A nanobody against a TrkA-N domain

The binder covers a patch of β-strands, loops and helix on a TrkA-N domain protein from Halobacteroidaceae, where aromatic and aliphatic side chains lie among charged ones. All the structures and effects described here are computational predictions, not measurements.

Target sequence: MKEIIIIGVGRFGLSVAKELFKKGYEILAVDKDETRVQKVANYATYAVQADFTNEDIMERFEIDKFDIGIVGIGKSLYDNLVTTFVLNKFNVSHIVVKAKDKLQGELLKEIGADKVVYPERDIGIKMVEELNNRVLEY

Starting nanobody: EVQLVESGGGLVQPGGSLRLSCAASGGTGILYSLGWFRQAPGKEREFVAAISKFNGRIAYADSVKGRFTISADNSKNTAYLQMNSLKPEDTAVYYCAKIFFRRVYDWGQGTLVTVSS

Predicted complex (target, then binder):
Amino acid sequence: MKEIIIIGVGRFGLSVAKELFKKGYEILAVDKDETRVQKVANYATYAVQADFTNEDIMERFEIDKFDIGIVGIGKSLYDNLVTTFVLNKFNVSHIVVKAKDKLQGELLKEIGADKVVYPERDIGIKMVEELNNRVLEY
Amino acid sequence: EVQLVESGGGLVQPGGSLRLSCAASGGTGILYSLGWFRQAPGKEREFVAAISKFNGRIAYADSVKGRFTISADNSKNTAYLQMNSLKPEDTAVYYCAKIFFRRVYDWGQGTLVTVSS
């Protein structure tokens, strides 16, 4: 069983938590916002209000034992980048990060992200691809 | 570094009681459970009970529900397993474990419990 940390549980992170929870994964969900933590609590093994840009907090939660780190922080570029950097520094094996644009994604890869996702762009591309293959070409 | 020290094993007659202790030391982690596994001769190690250090949630194996009670003293970083109504099939080496979610990262040395006339 793989242990997963999700840092930033706004709309994207919450959706990720729900889907992983359905599949039986063990999840630590983290956000600075207590309301967001409360919303995700039923879809995670632990839901914690904390600032994971702080290295001492990362050590106390033993984040190096997590197989997958997912950064769903979208509002603060600083928090998004620093959290990604710290996860990499603590040797989290596979780091997936949400980004809003290509430049942010390139920076994230330079500082340790293994995969960058662009939720709005990626869904748009996938939708058009499906329309083209199944509807528009028919 | 986490060290787990068990105590309280021994020989007891059927129907008797024993109390196991597991003192945890070292390490700074807060997201773990202390728990007990047991291994009878020729059998695989099996889960018995666990208590989360973080939120106090408790789990028991079906075979021990109603007879065993796990508790913790967070000030001493110690977990206790009160074993009542012991049966010969409870005979095993009991291992304390540090459990991170569902994975065991650290084992104690084991303490032998023998239930026999």
């Amino acid at each position: 069983m793989k242990e997963i940390i999700i840092i930033g549980v706004g709309r994207f992170g919450l959706s990720v938590a729900k889907e992983l929870f359905k599949k039986g994964y063990e999840i630590l969900a983290v956000d600075k916002d207590e309301t967001r933590v409360q919303k995700v609590a039923n879809y995670a093994t632990y839901a914690v209000q904390a600032d994971f840009t702080n290295e001492d907090i990362m050590e106390r939660f033993e984040i190096d034992k997590f197989d997958i780190g997912i950064v769903g922080i979208g509002k603060s570029l600083y928090d998004n980048l620093v959290t990604t950097f710290v996860l990499n520094k603590f040797n989290v094996s596979h780091i997936v990060v949400k980004a809003k644009d290509k430049l942010q994604g390139e920076l994230l890869k330079e500082i340790g992200a293994d995969k960058v996702v662009y939720p709005e762009r990626d869904i748009g591309i996938k939708m058009v691809e499906e329309l083209n293959n199944r509807v528009l070409e028919y | 570094e986490v060290q787990l020290v068990e105590s309280g094993g021994g020989l007891v007659q059927p129907g008797g009681s024993l109390r196991l202790s597991c003192a945890a030391s070292g390490g700074t982690g807060i997201l773990y459970s202390l728990g007990w596994f047991r291994q009878a001769p020729g059998k695989e190690r099996e889960f018995v009970a666990a208590i989360s250090k973080f939120n106090g949630r408790i789990a028991y194996a079906d075979s021990v529900k109603g007879r065993f009670t796990i508790s913790a003293d967070n000030s001493k970083n110690t977990a206790y397993l009160q074993m009542n109504s012991l049966k010969p099939e409870d005979t095993a080496v009991y291992y304390c474990a540090k459990i991170f979610f569902r994975r065991v990262y650290d084992w104690g040395q084991g303490t032998l419990v023998t239930v026999s006339s």

Numbering runs sequentially along each chain, without an antibody scheme. At the outset, the binder's CDR1 meets target Leu28, Tyr46, Arg60 and Phe61, and CDR2 meets Tyr46 and Val48. CDR3 spans a stretch that includes target Glu3, Glu26, Lys65 and Phe66. Every swap is in the binder, and each mutant is made from and compared with the template, the best design so far.

1. When p.Ile30Trp and p.Phe101Asn are modeled together, the complex is greatly destabilized. No reliable binding mode emerges. In the template, CDR1's Ile30 rests on target Arg60 and Phe61, while CDR3's Phe101 lies against Glu3, Glu26, Ile27, Thr45, Tyr46 and Phe66. Tryptophan may be too bulky for the first site, or asparagine too small and polar for the second.

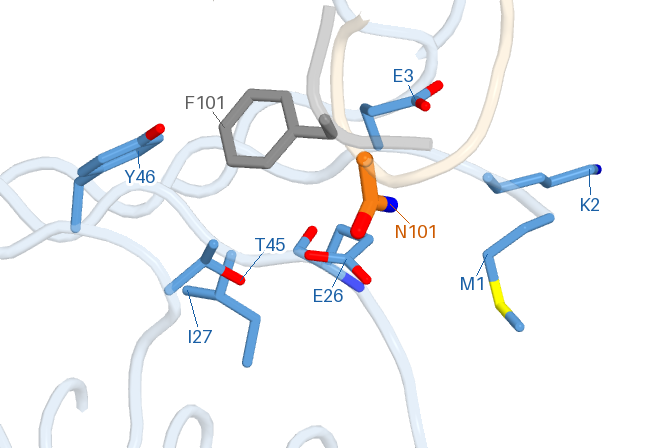
The p.Phe101Asn swap, overlaid on the template's pose near target Glu3, Glu26 and Tyr46, with the old side chain gray, the new one orange and target residues blue. Only one of the repeated predictions is pictured each time, with dashes for its possible hydrogen bonds; a bond that most other predictions lack is treated as absent in the text.

2. In the mutant with p.Asn55Asp and p.Arg102Thr, the predicted hold on the target is stronger. Asp55 in CDR2 settles against target Tyr46, which asparagine only grazed, and binder Arg57 gains a hydrogen bond to the Thr45 backbone. Thr102 in CDR3 still touches Glu26 but gives up arginine's salt bridge. The CDR2 gains may outweigh that loss, though neither swap is tested alone. This mutant becomes the template.

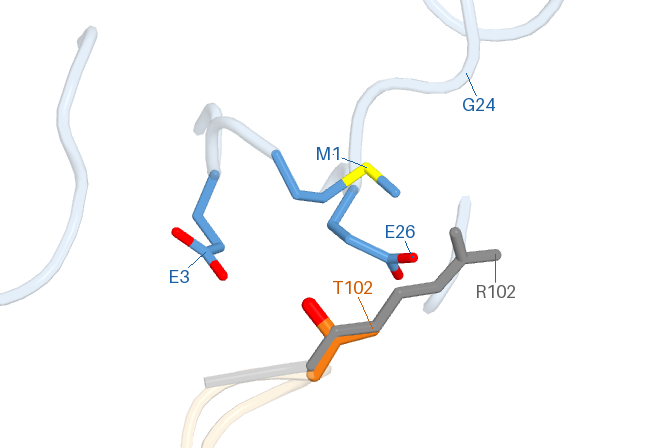
The p.Arg102Thr swap, with target Glu3, Gly24 and Glu26.

3. Consider p.Thr28Val with p.Asp55Gly, a pair predicted to worsen binding sharply. The model cannot place this binder with confidence. Thr28 in CDR1 only skims target Glu59 and Arg60, so its contacts explain little. Glycine removes the side chain that lay on Tyr46 and may loosen CDR2, but the two effects cannot be separated.

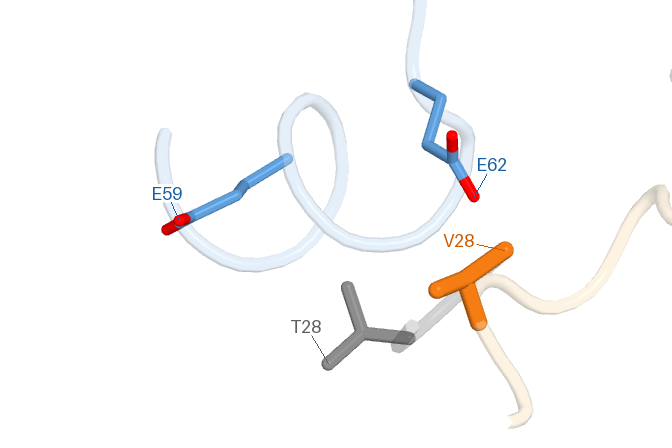
The p.Thr28Val swap, with target Glu59 and Glu62.

4. Taken together, p.Gly29Glu and p.Phe101Tyr appear in the model to disfavor binding strongly. Again there is no dependable pose. Gly29 in CDR1 lies at the fringe, near target Arg60 and Glu62, where a new carboxylate could meet either attraction or repulsion. Tyrosine adds a hydroxyl to a ring already surrounded by target residues.

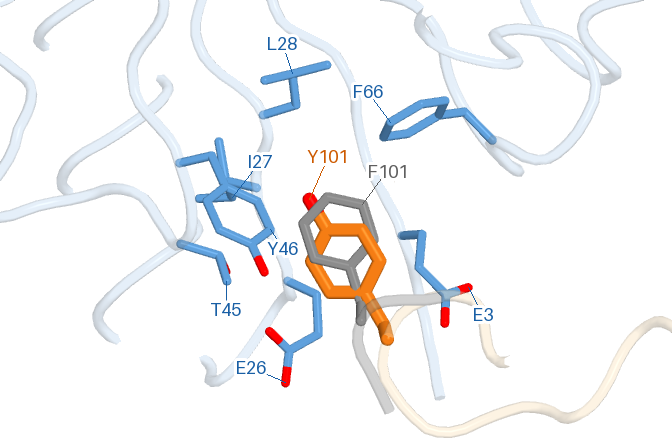
The p.Phe101Tyr swap of the double mutant, with target Glu26, Tyr46 and Phe66.

5. Relative to the template, p.Phe101Tyr alone makes a far poorer predicted binder. The hydroxyl is enough to leave the complex without a credible pose, perhaps because it finds neither room nor a hydrogen-bond partner near target Tyr46 and Phe66. This swap could account for the previous result, leaving the effect of Glu29 unknown.

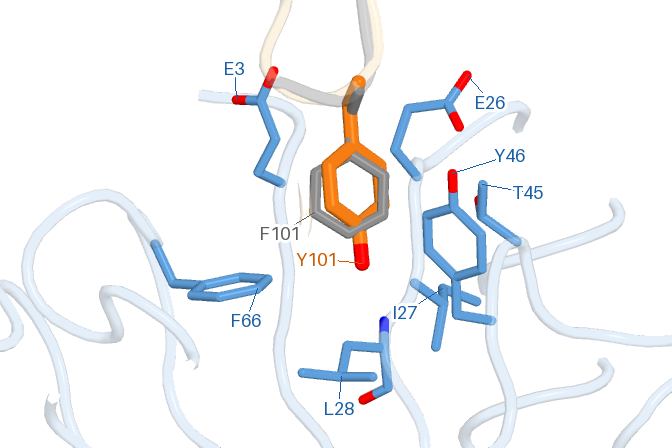
The lone p.Phe101Tyr swap, with target Ile27, Leu28, Tyr46 and Phe66.

6. With the template as baseline, p.Gly29Lys, p.Phe100Glu and p.Phe101Ala lower predicted affinity steeply. No convincing complex forms. Both CDR3 rings are gone, including Phe100, which lay on target Lys65 and Phe66. Glutamate and alanine probably cannot replace that nonpolar surface, and the part played by Lys29 is unresolved.

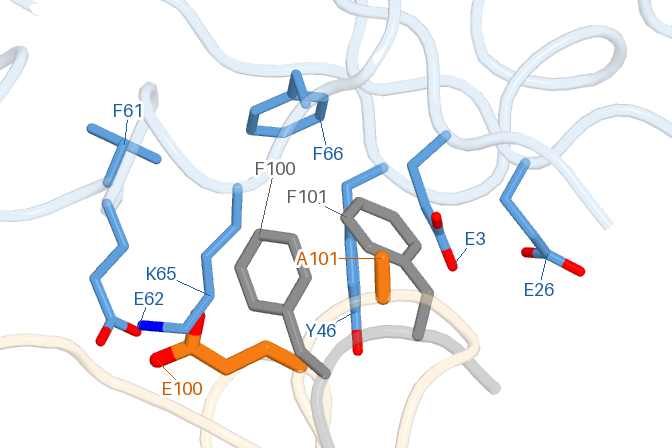
The p.Phe101Ala and p.Phe100Glu swaps, overlaid on the template's pose near target Tyr46, Lys65 and Phe66.

7. When p.Arg103Asn and p.Tyr105Glu are modeled, the stability of the complex is about the same. In CDR3, Arg103 had salt bridges to target Glu3 and Asp67 and a hydrogen bond to the Lys65 backbone; asparagine offers only a hydrogen bond to Glu3. Glu105 replaces tyrosine's packing on Lys65 with a salt bridge, while binder Lys98 loses its bridge to Glu62. Gains and losses may cancel, and the template stands.

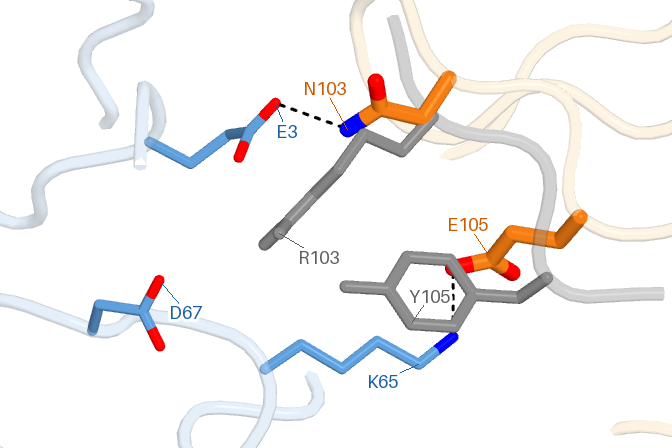
The p.Arg103Asn and p.Tyr105Glu swaps, with target Glu3, Lys65 and Asp67.

8. In the p.Ile30Asp mutant, the computed grip is weaker. Aspartate keeps the backbone hydrogen bond to target Arg60 and adds a salt bridge to it, but no longer reaches Phe61. Binder Asp55 also slips off Tyr46. An ion pair here seems a poor exchange for nonpolar contact with an aromatic ring.

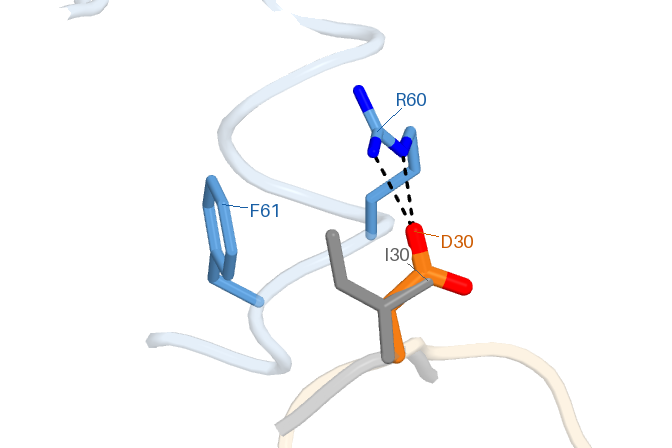
The p.Ile30Asp swap, with target Arg60 and Phe61.

9. Consider p.Ile58Thr, p.Ile99Arg and p.Tyr105Glu, which together are expected to improve binding. Positions 58 in CDR2 and 99 in CDR3 make no lasting target contact before or after. Glu105 both lies against target Lys65 and pairs with its charge, and binder Phe101 regains Ile27. Meanwhile the binder's Lys98 loses its bridge to Glu62, Thr102 its packing on Glu26, and Arg103 its packing on Glu3. Glu105, now alongside Arg103, is a plausible contributor but is not isolated. All three swaps enter the template.

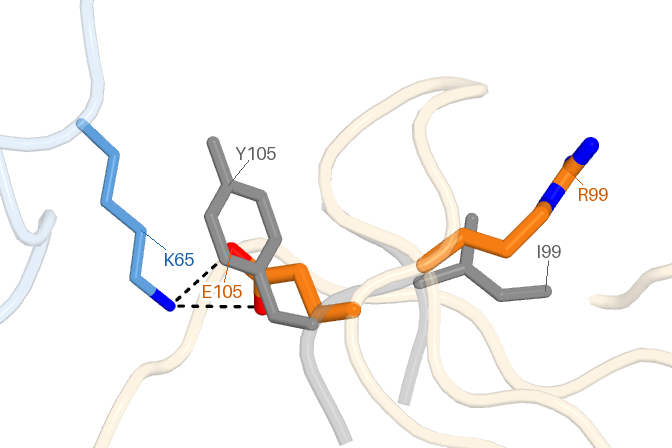
The p.Tyr105Glu and p.Ile99Arg swaps, with target Lys65.

10. As a pair, p.Phe54Leu and p.Arg103Lys appear to disfavor binding in the prediction. Phe54 in CDR2 spans target Tyr46, Val48 and Phe61, whereas leucine reaches only Tyr46. Lys103 keeps the salt bridge to Glu3 but lacks the hydrogen bond to the Lys65 backbone. Binder Leu31 also trades Leu28 for Phe66. Each swap preserves chemical class yet sheds contacts, so either may be responsible.

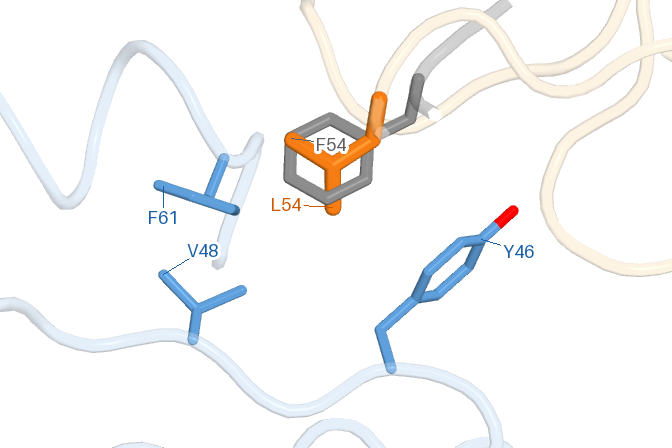
The p.Phe54Leu swap of the double mutant, with target Tyr46, Val48 and Phe61.

11. Relative to the template, p.Lys53Met makes a better predicted binder. Neither side chain at this CDR2 position touches the target consistently, but neighboring Ser52 now nestles against target Tyr46 as well as hydrogen-bonding to it. The benefit is presumably indirect, through loop shape or the removal of a charge. Met53 is carried forward.

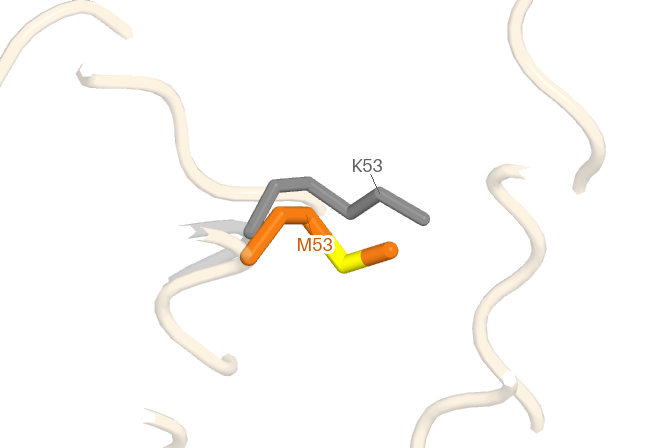
The p.Lys53Met swap, with no target residue near enough to be drawn.

12. Against the new template, p.Leu31Phe, p.Phe100Asn and p.Phe101Trp greatly reduce predicted affinity. No trustworthy pose is found. Leu31 in CDR1 had fitted against target Leu28, Tyr46 and Phe61. Larger side chains at 31 and 101 may crowd the interface, while asparagine removes the ring at 100; any of these could suffice.

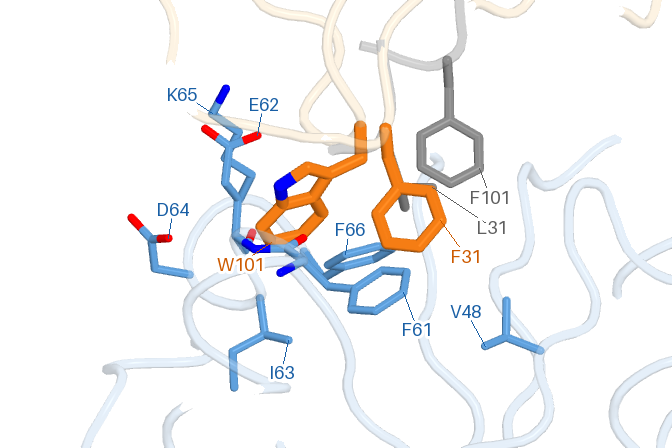
The p.Phe101Trp and p.Leu31Phe swaps, overlaid on the template's pose near target Val48, Phe61 and Phe66.

13. When p.Ser52Thr, p.Phe54Asn and p.Phe101Ile are modeled, the complex is destabilized. Ile101 keeps all of phenylalanine's partners, suggesting that a nonpolar aliphatic group can occupy this site. However, Thr52 loses the hydrogen bond to target Tyr46, and Asn54 loses Val48 and Phe61. Binder Asp55 leaves Tyr46, and Arg103 loses its bridge to Glu3. New contacts from binder Tyr32 to Tyr46, Arg99 to Glu26 and Phe100 to Glu62 apparently do not compensate.

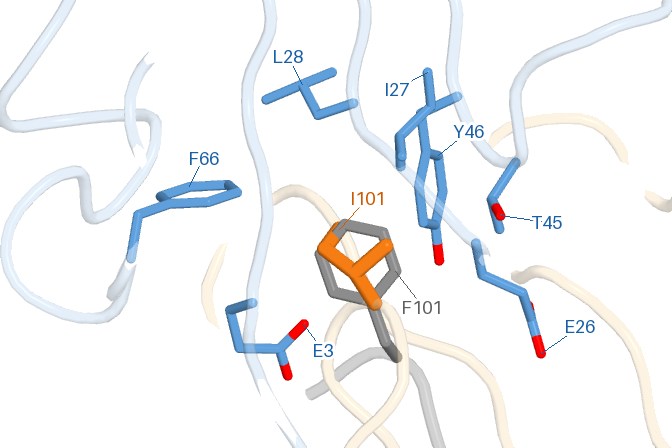
The p.Phe101Ile swap, with target Glu26, Ile27, Tyr46 and Phe66.

14. In the p.Phe100Leu mutant, the predicted hold is much weaker. Phenylalanine covers target Glu3, Lys65 and Phe66, but leucine touches only Lys65. Binder Phe101 also loses Ile27 and Ser52 its packing on Tyr46, although Arg103 gains a salt bridge to Asp67. Nonpolar character alone seems insufficient here; the ring's breadth and reach probably matter.

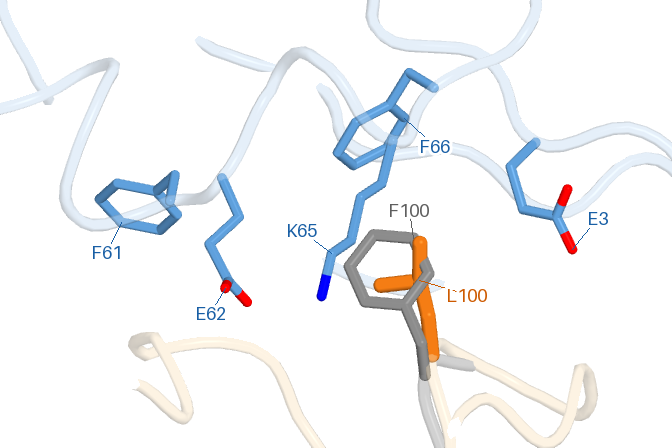
The p.Phe100Leu swap, with target Glu3, Lys65 and Phe66.

15. Consider p.Phe54Leu, p.Arg99Gly and p.Thr102Arg, a set predicted to worsen binding. Arg102 restores the salt bridge to target Glu26, and position 99 remains without a steady partner. Leu54 again misses Val48 and Phe61, and binder Leu31 again loses Leu28. The repeated pattern implicates position 54, though glycine may also make CDR3 more flexible.

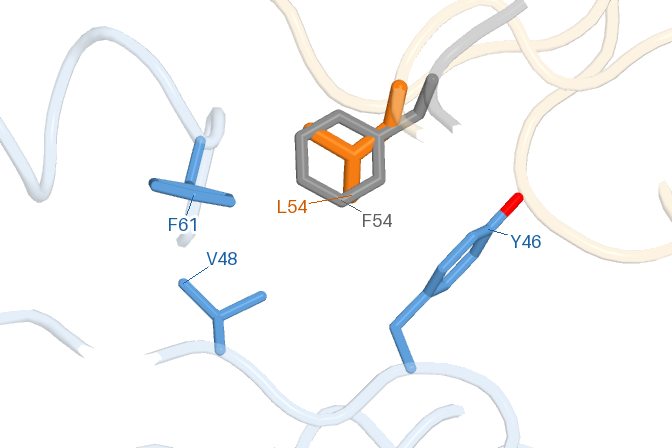
The p.Phe54Leu swap of the triple mutant, with target Tyr46, Val48 and Phe61.

The best design is mutant 11, which carries p.Lys53Met, p.Asn55Asp, p.Ile58Thr, p.Ile99Arg, p.Arg102Thr and p.Tyr105Glu. Its interface is modeled with confidence, and it is predicted to bind far better than the starting nanobody.

Final sequence: EVQLVESGGGLVQPGGSLRLSCAASGGTGILYSLGWFRQAPGKEREFVAAISMFDGRTAYADSVKGRFTISADNSKNTAYLQMNSLKPEDTAVYYCAKRFFTRVEDWGQGTLVTVSS

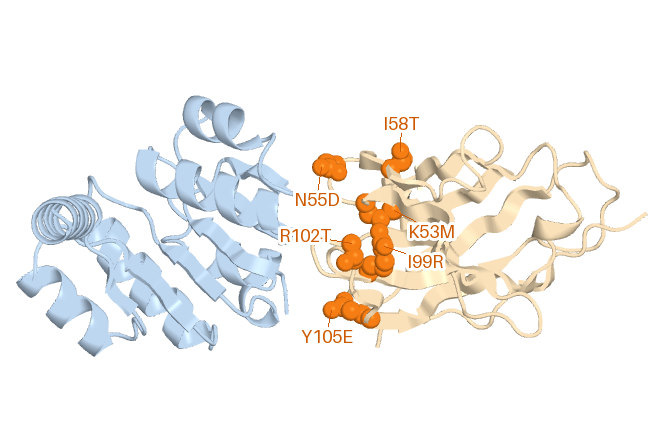
The whole final complex, with the target pale blue, the binder pale orange and the side chains that differ from the start as orange spheres.

For this target, the predictions favor a closely fitted nonpolar center. Binder Phe100 and Phe101 cover target Phe66 and its surroundings, Phe54 spans Tyr46, Val48 and Phe61, and the aliphatic Ile30 and Leu31 also rest on Phe61. Single swaps argue against leucine at 100, tyrosine at 101 and aspartate at 30. Smaller side chains at 54 and tryptophan at 30 or 101 also fare poorly, though only in combination with other swaps.

Around that center, the favored design places binder Ser52 and Asp55 on target Tyr46, Arg57 at the Thr45 backbone, Arg103 at Glu3 and the Lys65 backbone, and Glu105 opposite the charge of Lys65. Methionine is preferred to lysine at 53, and a salt bridge from 102 to Glu26 appears dispensable. The predictions favor adjusting this rim while avoiding any trade of central packing for an extra ion pair.